The target is a helix-turn-helix conjugative transposon-like domain-containing protein from Paenibacillaceae, possibly represented here by a single domain. Its site is a largely helical surface of aliphatic and aromatic side chains, with several arginines and lysines among them.

Target sequence: MNSVSNLLHLAQQGDKEAEAKLIIRYEPVINKYAKRNGTIDADCKQQLTIAFILAVRRFDLSRYK

Starting minibinder, 87 residues: MSIKRKIRRIYRRIKRKLKRFAKILDKLSPDVALLVEALIYYLRRIGKQIEKGDERPLDTLENLDKMVEDLQEIIEEEIGIDFSDDD

Co-folded model of the target and the binder:
């Protein structure tokens, strides 16, 4: 039960563990693009993470079924 | 070219690419579609900073531009379309 679709479904039902798992899964990508001069920019990482959480909560799963 | 004009040019380029990805969200895997939507929301937050005359987003926009380029390559591979030949 580790597919992004399953985690999105659970997170949208209020499962905070599923939401956390999605954040952890995407954290390497978030970190890669939050870097400035080889160091993670905390403000940029925070902004990307907030945007990601919004995307998790608003994602339209009906487009896949 | 002024910093504000450079910021607006990069912002518009990213926005154009994300709008193209948004038109095909139903063809993208949930993994990639989720990232596309996250970047759309992220760009909106940056856009509000630009409207207020904030020049801090230049580095942020340059990083986002690279992220969107990498994402475009993933999308092209996933669905077999070549967006990069618009040039």
């Amino acid at each position: 039960m580790n597919s992004v679709s399953n985690l999105l479904h659970l997170a949208q039902q209020g499962d905070k563990e599923a939401e956390a798992k999605l954040i952890i899964r995407y954290e390497p990508v978030i970190n890669k693009y939050a870097k400035r001069n080889g160091t993670i920019d905390a403000d940029c990482k925070q902004q990307l993470t907030i945007a990601f959480i919004l995307a998790v909560r608003r994602f339209d799963l009906s487009r896949y079924k | 070219m002024s910093i504000k004009r450079k910021i607006r040019r990069i912002y518009r380029r990213i926005k154009r690419k994300l709008k193209r990805f948004a038109k095909i969200l139903d063809k993208l895997s949930p993994d990639v579609a989720l990232l596309v939507e996250a970047l759309i929301y992220y760009l909106r937050r940056i856009g509000k900073q630009i409207e207020k005359g904030d020049e801090r987003p230049l580095d942020t926009l340059e990083n986002l531009d690279k992220m969107v380029e990498d994402l475009q390559e993933i999308i092209e591979e996933e669905i077999g379309i070549d967006f990069s030949d618009d040039d």

Every structure and every effect on binding described here comes from computation, with nothing measured experimentally.

The starting binder meets the target mainly through helix 2, from Pro30 to Arg45. The end of helix 1 and the following loop lie against target Arg63 and Tyr64, while helix 3 reaches target Tyr33 and Arg36. Each variant is made from, and compared with, the incumbent, meaning the best design up to that point.

## Variant 1: Leu34→Met

The binder mutation Leu34→Met is predicted to diminish binding. Leucine at this helix 2 position sits among target Leu8, Tyr26, Phe52, Ala55, Val56 and Phe59, and methionine touches the same residues. The contacts alone do not explain the loss, though a branched, less flexible side chain may fit this hydrophobic pocket better. Leu34 stays.

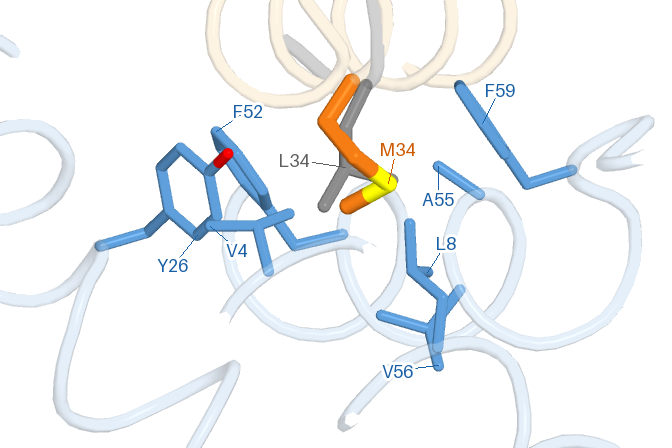
Leu34→Met among target Leu8, Tyr26, Phe52 and Phe59, with the old side chain in gray, the new one in orange and target residues in blue. These views use one predicted model apiece and draw its polar contacts as dashes; only those that persist from model to model count as bonds in the text.

## Variant 2: Leu39→Ala

With Leu39→Ala in helix 2, predicted affinity increases. The leucine only grazes target Leu48, and alanine makes no lasting contact. Nearby, binder Leu35, Tyr42 and Arg45 gain packing against target Tyr26, Ala51 and Ile50, respectively, which suggests that removing bulk lets the helix settle more closely. This variant becomes the incumbent.

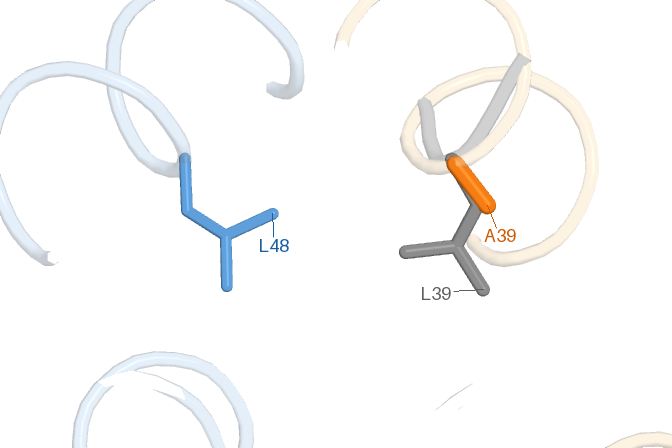
Leu39→Ala beside target Leu48.

## Variant 3: Glu37→Val

The predicted effect of Glu37→Val is neutral. This helix 2 glutamate rests on target Phe59 and forms a salt bridge with target Arg63. Valine keeps the former, gives up the latter and adds target Ala55, so extra nonpolar contact may offset the lost charge pair. The incumbent keeps Glu37.

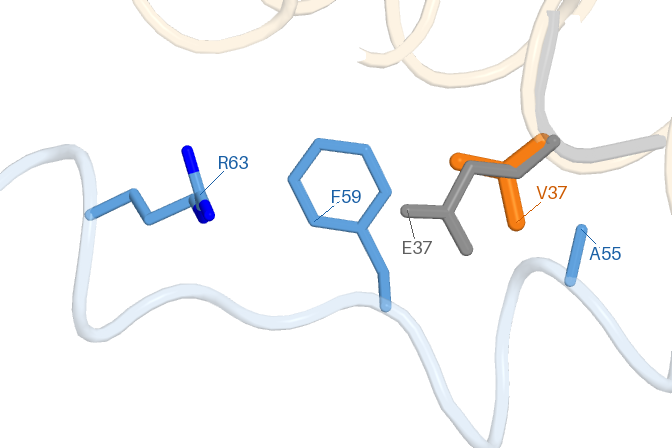
Glu37→Val with target Ala55, Phe59 and Arg63.

## Variant 4: Leu25→Ile

Leu25→Ile, in helix 1, leaves predicted affinity about the same. Both isomers lie against target Arg63, but the position's backbone hydrogen bond to target Tyr64 disappears with isoleucine. That bond seems dispensable in this setting. The mutation is not carried forward.

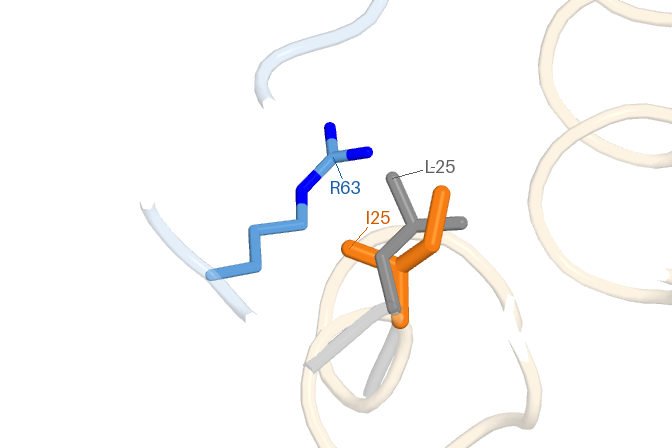
Leu25→Ile next to target Arg63.

## Variant 5: Ala38→Lys

Ala38→Lys is expected to reduce affinity sharply. The alanine, midway along helix 2, points its methyl group at target Phe52. Lysine also reaches target Ala51, but binder Leu35 loses its hold on target Val29. A long, charged side chain probably crowds this close nonpolar contact and is costly to take out of water. Ala38 is retained.

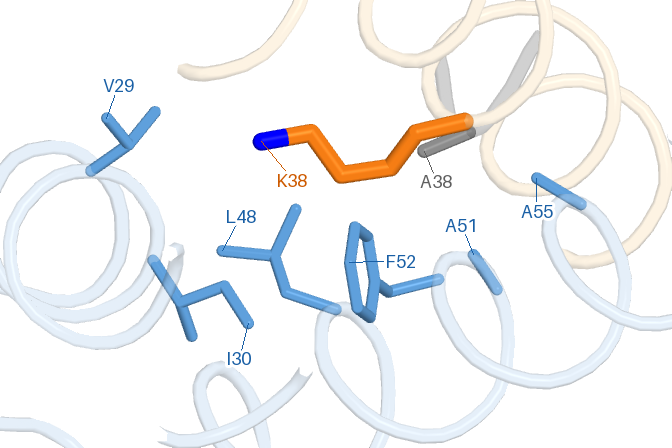
Ala38→Lys with target Val29, Leu48, Ala51 and Phe52.

## Variant 6: Pro30→Ile + Ile79→Thr

Together, Pro30→Ile + Ile79→Thr are predicted to boost binding. Proline at the start of helix 2 touches only target Tyr64, whereas isoleucine also reaches target Val4, Ser5, Leu8 and Phe59. Binder position 79, in helix 3, has no persistent target contact in either form. Better coverage of a mostly hydrophobic patch is a plausible explanation, but neither mutation is tested alone. Both enter the incumbent.

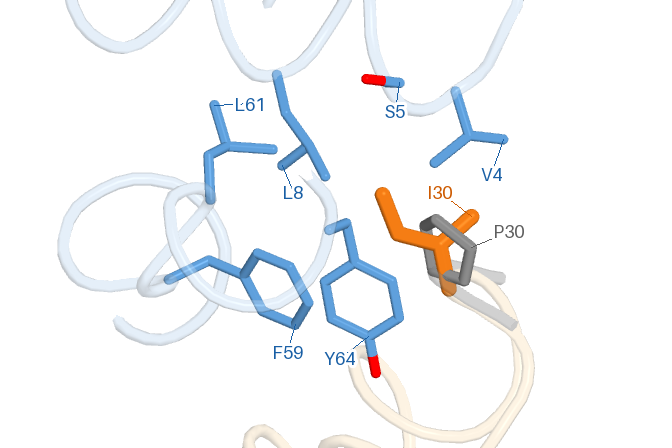
Pro30→Ile among target Val4, Ser5, Leu8, Phe59 and Tyr64.

## Variant 7: Asn63→Leu + Met67→Ile

For Asn63→Leu + Met67→Ile, the predicted effect is negative. Both helix 3 positions contact target Tyr33 before and after. The losses lie elsewhere, as binder Leu35, Asp59 and Lys66 stop packing against target Val29, Arg36 and Tyr33, respectively. The new aliphatic side chains may shift how the helices sit, although their separate effects are unknown. The incumbent stands.

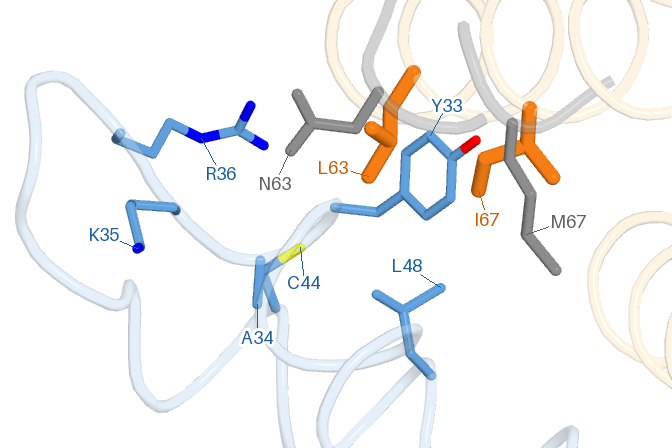
Asn63→Leu + Met67→Ile near target Tyr33, Lys35, Arg36 and Cys44.

## Variant 8: Asp26→Ile + Ala33→Val

Predicted affinity decreases with Asp26→Ile + Ala33→Val. Binder position 26, in helix 1, only brushes target Arg63 either way. In helix 2, alanine touches target Phe59 and Tyr64, while valine keeps only Phe59. Binder Leu25 also loses its backbone hydrogen bond to that tyrosine, and binder Leu35 and Glu37 lose packing. Valine may be too bulky here, but the helix 1 mutation could contribute. Neither is kept.

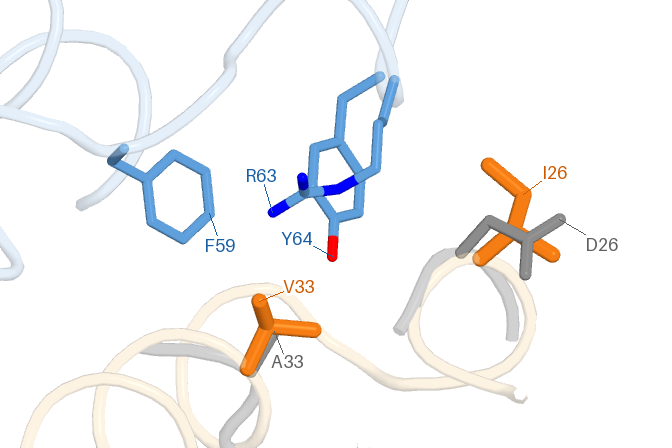
Asp26→Ile + Ala33→Val with target Phe59, Arg63 and Tyr64.

## Variant 9: Leu34→Ile + Glu37→Val

Leu34→Ile + Glu37→Val is expected to leave affinity essentially unchanged. Isoleucine keeps the leucine's pocket contacts except target Ala55, which the new valine picks up as the salt bridge to target Arg63 is lost. The two helix 2 mutations may compensate for each other, so this does not establish that isoleucine is tolerated alone. The pair is set aside.

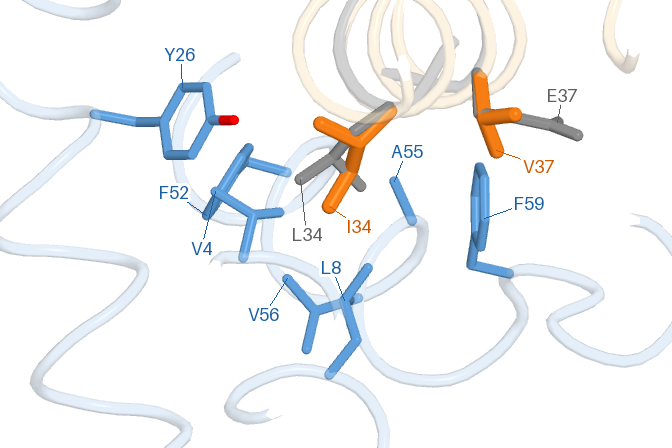
Leu34→Ile + Glu37→Val against target Leu8, Tyr26, Phe52, Ala55 and Phe59.

## Variant 10: Glu55→Asp

Glu55→Asp has a neutral predicted effect. Neither acid at this helix 3 position stays in contact with the target, so shortening the side chain while keeping its charge presumably changes little at the interface. Glu55 remains in the binder.

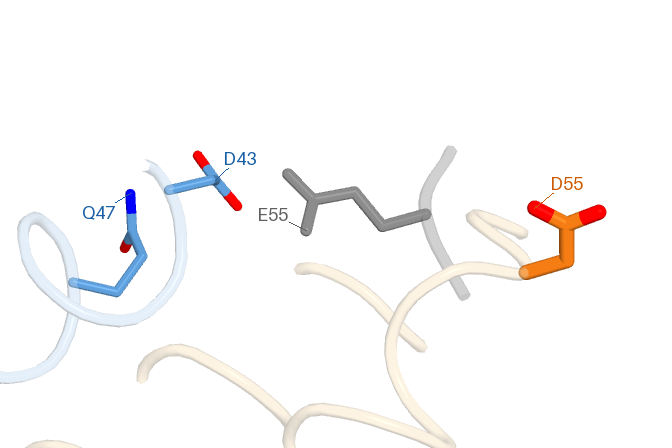
Glu55→Asp with target Asp43 and Gln47.

## Variant 11: Leu35→Lys

Leu35→Lys is predicted to diminish binding greatly. Leucine at this helix 2 position lies against target Tyr26 and Val29. With lysine, the binder adopts a different pose and the new side chain meets target Tyr33 instead. The likely reason is that the original nonpolar patch cannot accommodate a charge. The incumbent keeps Leu35.

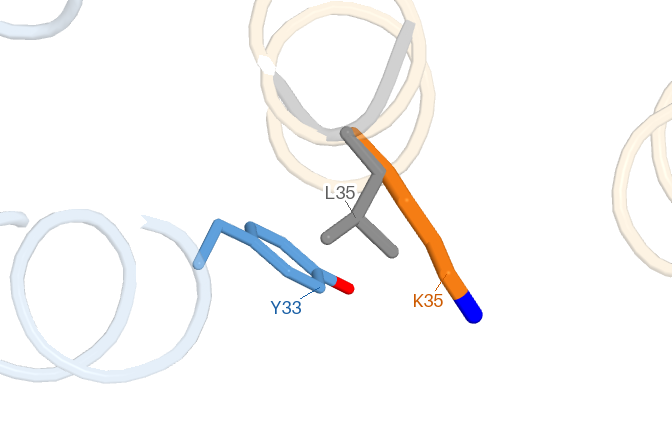
Leu35→Lys near target Tyr33, with the old binder superimposed on the new pose.

## Variant 12: Glu55→Ile

With Glu55→Ile, predicted affinity holds about level. Isoleucine, like the glutamate it replaces, forms no stable contact with the target. Taken with the aspartate variant, this suggests that neither charge nor shape at this binder position matters much to the interface. The mutation is not adopted.

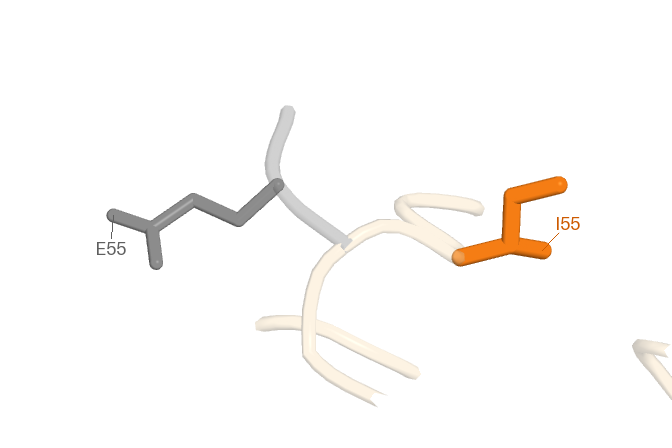
Glu55→Ile, with the old binder overlaid on the new pose and no target residue near enough to draw.

## Variant 13: Glu37→Lys + Asp59→Glu

Glu37→Lys + Asp59→Glu is predicted to leave binding much as it is. In helix 2, lysine still rests on target Phe59 but loses the salt bridge to target Arg63. In helix 3, glutamate preserves the aspartate's packing and salt bridge with target Arg36, while approaching the like-charged target Asp41. As with valine at binder position 37, the Arg63 bridge appears optional. Neither mutation is carried forward.

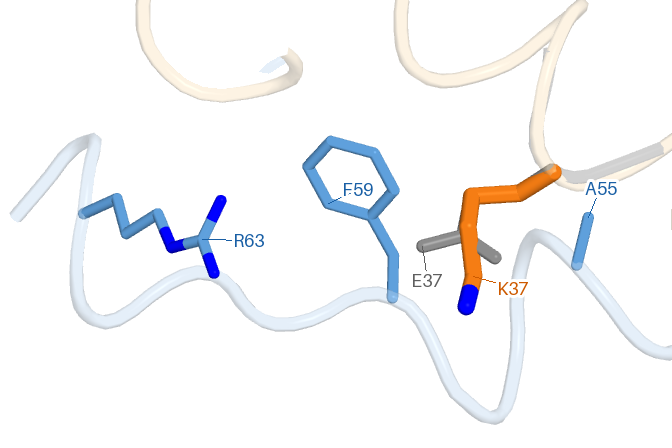
Glu37→Lys with target Ala55, Phe59 and Arg63.

## Variant 14: Tyr42→Leu

Tyr42→Leu is expected to enhance affinity. This helix 2 tyrosine contacts target Gln47, Leu48 and Ala51, and leucine keeps all but Ala51. In helix 3, binder Thr60 now meets target Cys44, and binder Asp59 gains a backbone hydrogen bond to target Arg36, although it also nears the negative charge of target Asp41. The smaller side chain may allow helix 3 to draw closer. This variant becomes the incumbent.

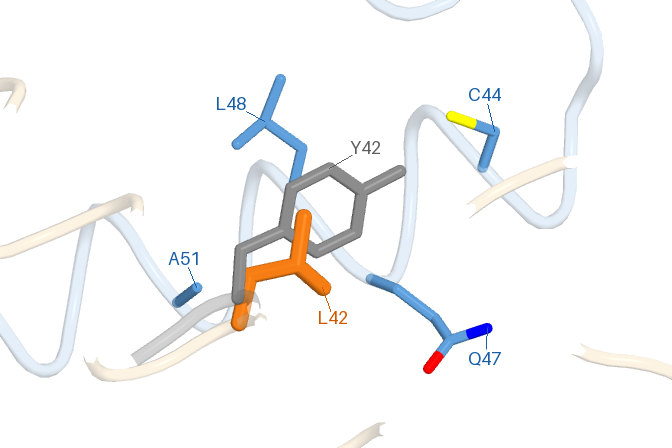
Tyr42→Leu beside target Cys44, Gln47, Leu48 and Ala51.

## Variant 15: Glu62→Gln

The predicted effect of Glu62→Gln, in helix 3, is neutral. The glutamate's salt bridge to target Arg36 becomes a hydrogen bond from glutamine. An uncharged polar partner may suffice because binder Asp59 already pairs with that arginine. The incumbent retains Glu62.

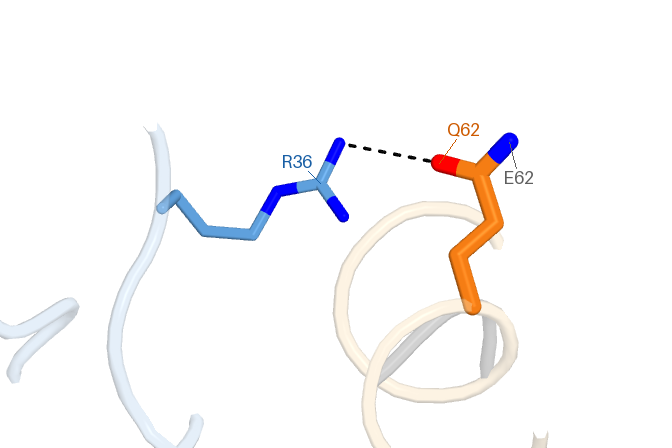
Glu62→Gln facing target Arg36.

## Variant 16: Ala33→Met

With Ala33→Met, predicted affinity decreases. In this incumbent the alanine touches only target Phe59. Methionine adds target Tyr64, but binder Leu28, in the loop, loses its backbone hydrogen bond to that same tyrosine. The larger side chain may push the loop and target apart, a reading consistent with the earlier variant containing valine here. The binder keeps Ala33.

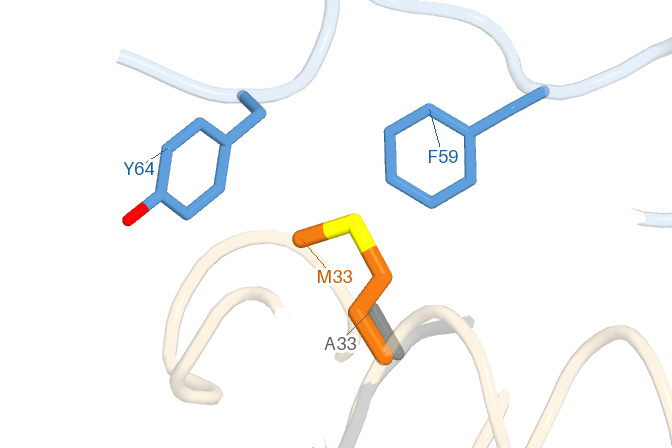
Ala33→Met with target Phe59 and Tyr64.

## Variant 17: Tyr41→Trp

Tyr41→Trp is expected to make little difference to affinity. Either aromatic side chain at this helix 2 position covers target Ala51, Leu54, Ala55 and Arg58, and binder Ala33 regains contact with target Tyr64. Tyrosine seems already large enough for this surface, and it stays.

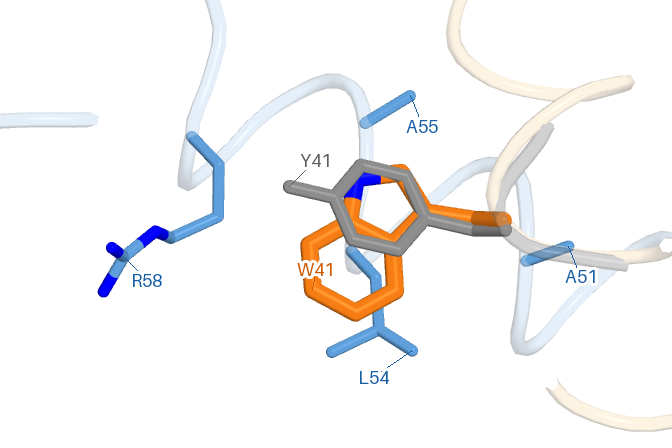
Tyr41→Trp against target Ala51, Leu54, Ala55 and Arg58.

## The best design and what the target favors

The best design is variant 14, which carries Pro30→Ile + Leu39→Ala + Tyr42→Leu + Ile79→Thr. Its predicted binding is far better than that of the start, and its interface is modelled with confidence.

Final sequence: MSIKRKIRRIYRRIKRKLKRFAKILDKLSIDVALLVEAAIYLLRRIGKQIEKGDERPLDTLENLDKMVEDLQEIIEEETGIDFSDDD

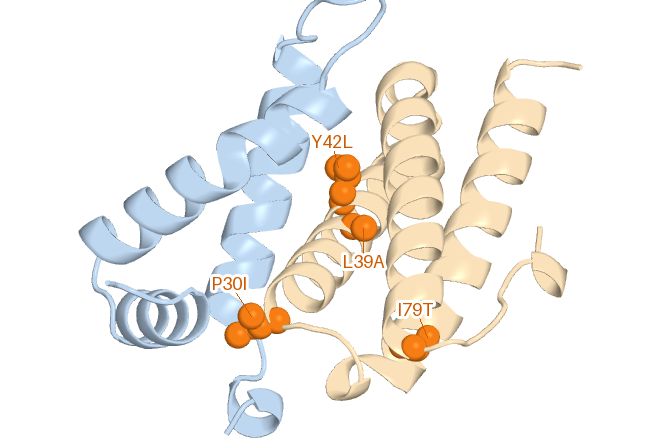
The whole final complex, with the target in pale blue, the binder in pale orange and side chains that differ from the start as orange spheres.

The predictions favor an interface carried by the nonpolar face of binder helix 2. Leucine at binder position 34 suits the pocket lined by target Leu8, Tyr26, Phe52 and Phe59, leucine at 35 covers target Tyr26 and Val29, and tyrosine or tryptophan serves at 41. Isoleucine at 30 extends this face toward target Val4 and Leu8, although its benefit is seen only together with binder Thr79.

Several binder positions favor restraint in size: alanine at 33, 38 and 39, and leucine over tyrosine at 42. Touching more of the target at one position does not guarantee better predicted binding, since trimming a side chain can bring its neighbors into contact. On helix 3, the models favor keeping Asn63 and Met67 against target Tyr33. The best design also sets Asp59 and Glu62 against target Arg36, with glutamine an equal alternative at 62. Binder positions 37 and 55 appear permissive.

Above all, the predictions argue against lysine at binder positions 35 and 38, where it would bring charge to nonpolar target surface. They also disfavor methionine at 34, added bulk at 33, and leucine at 63 combined with isoleucine at 67.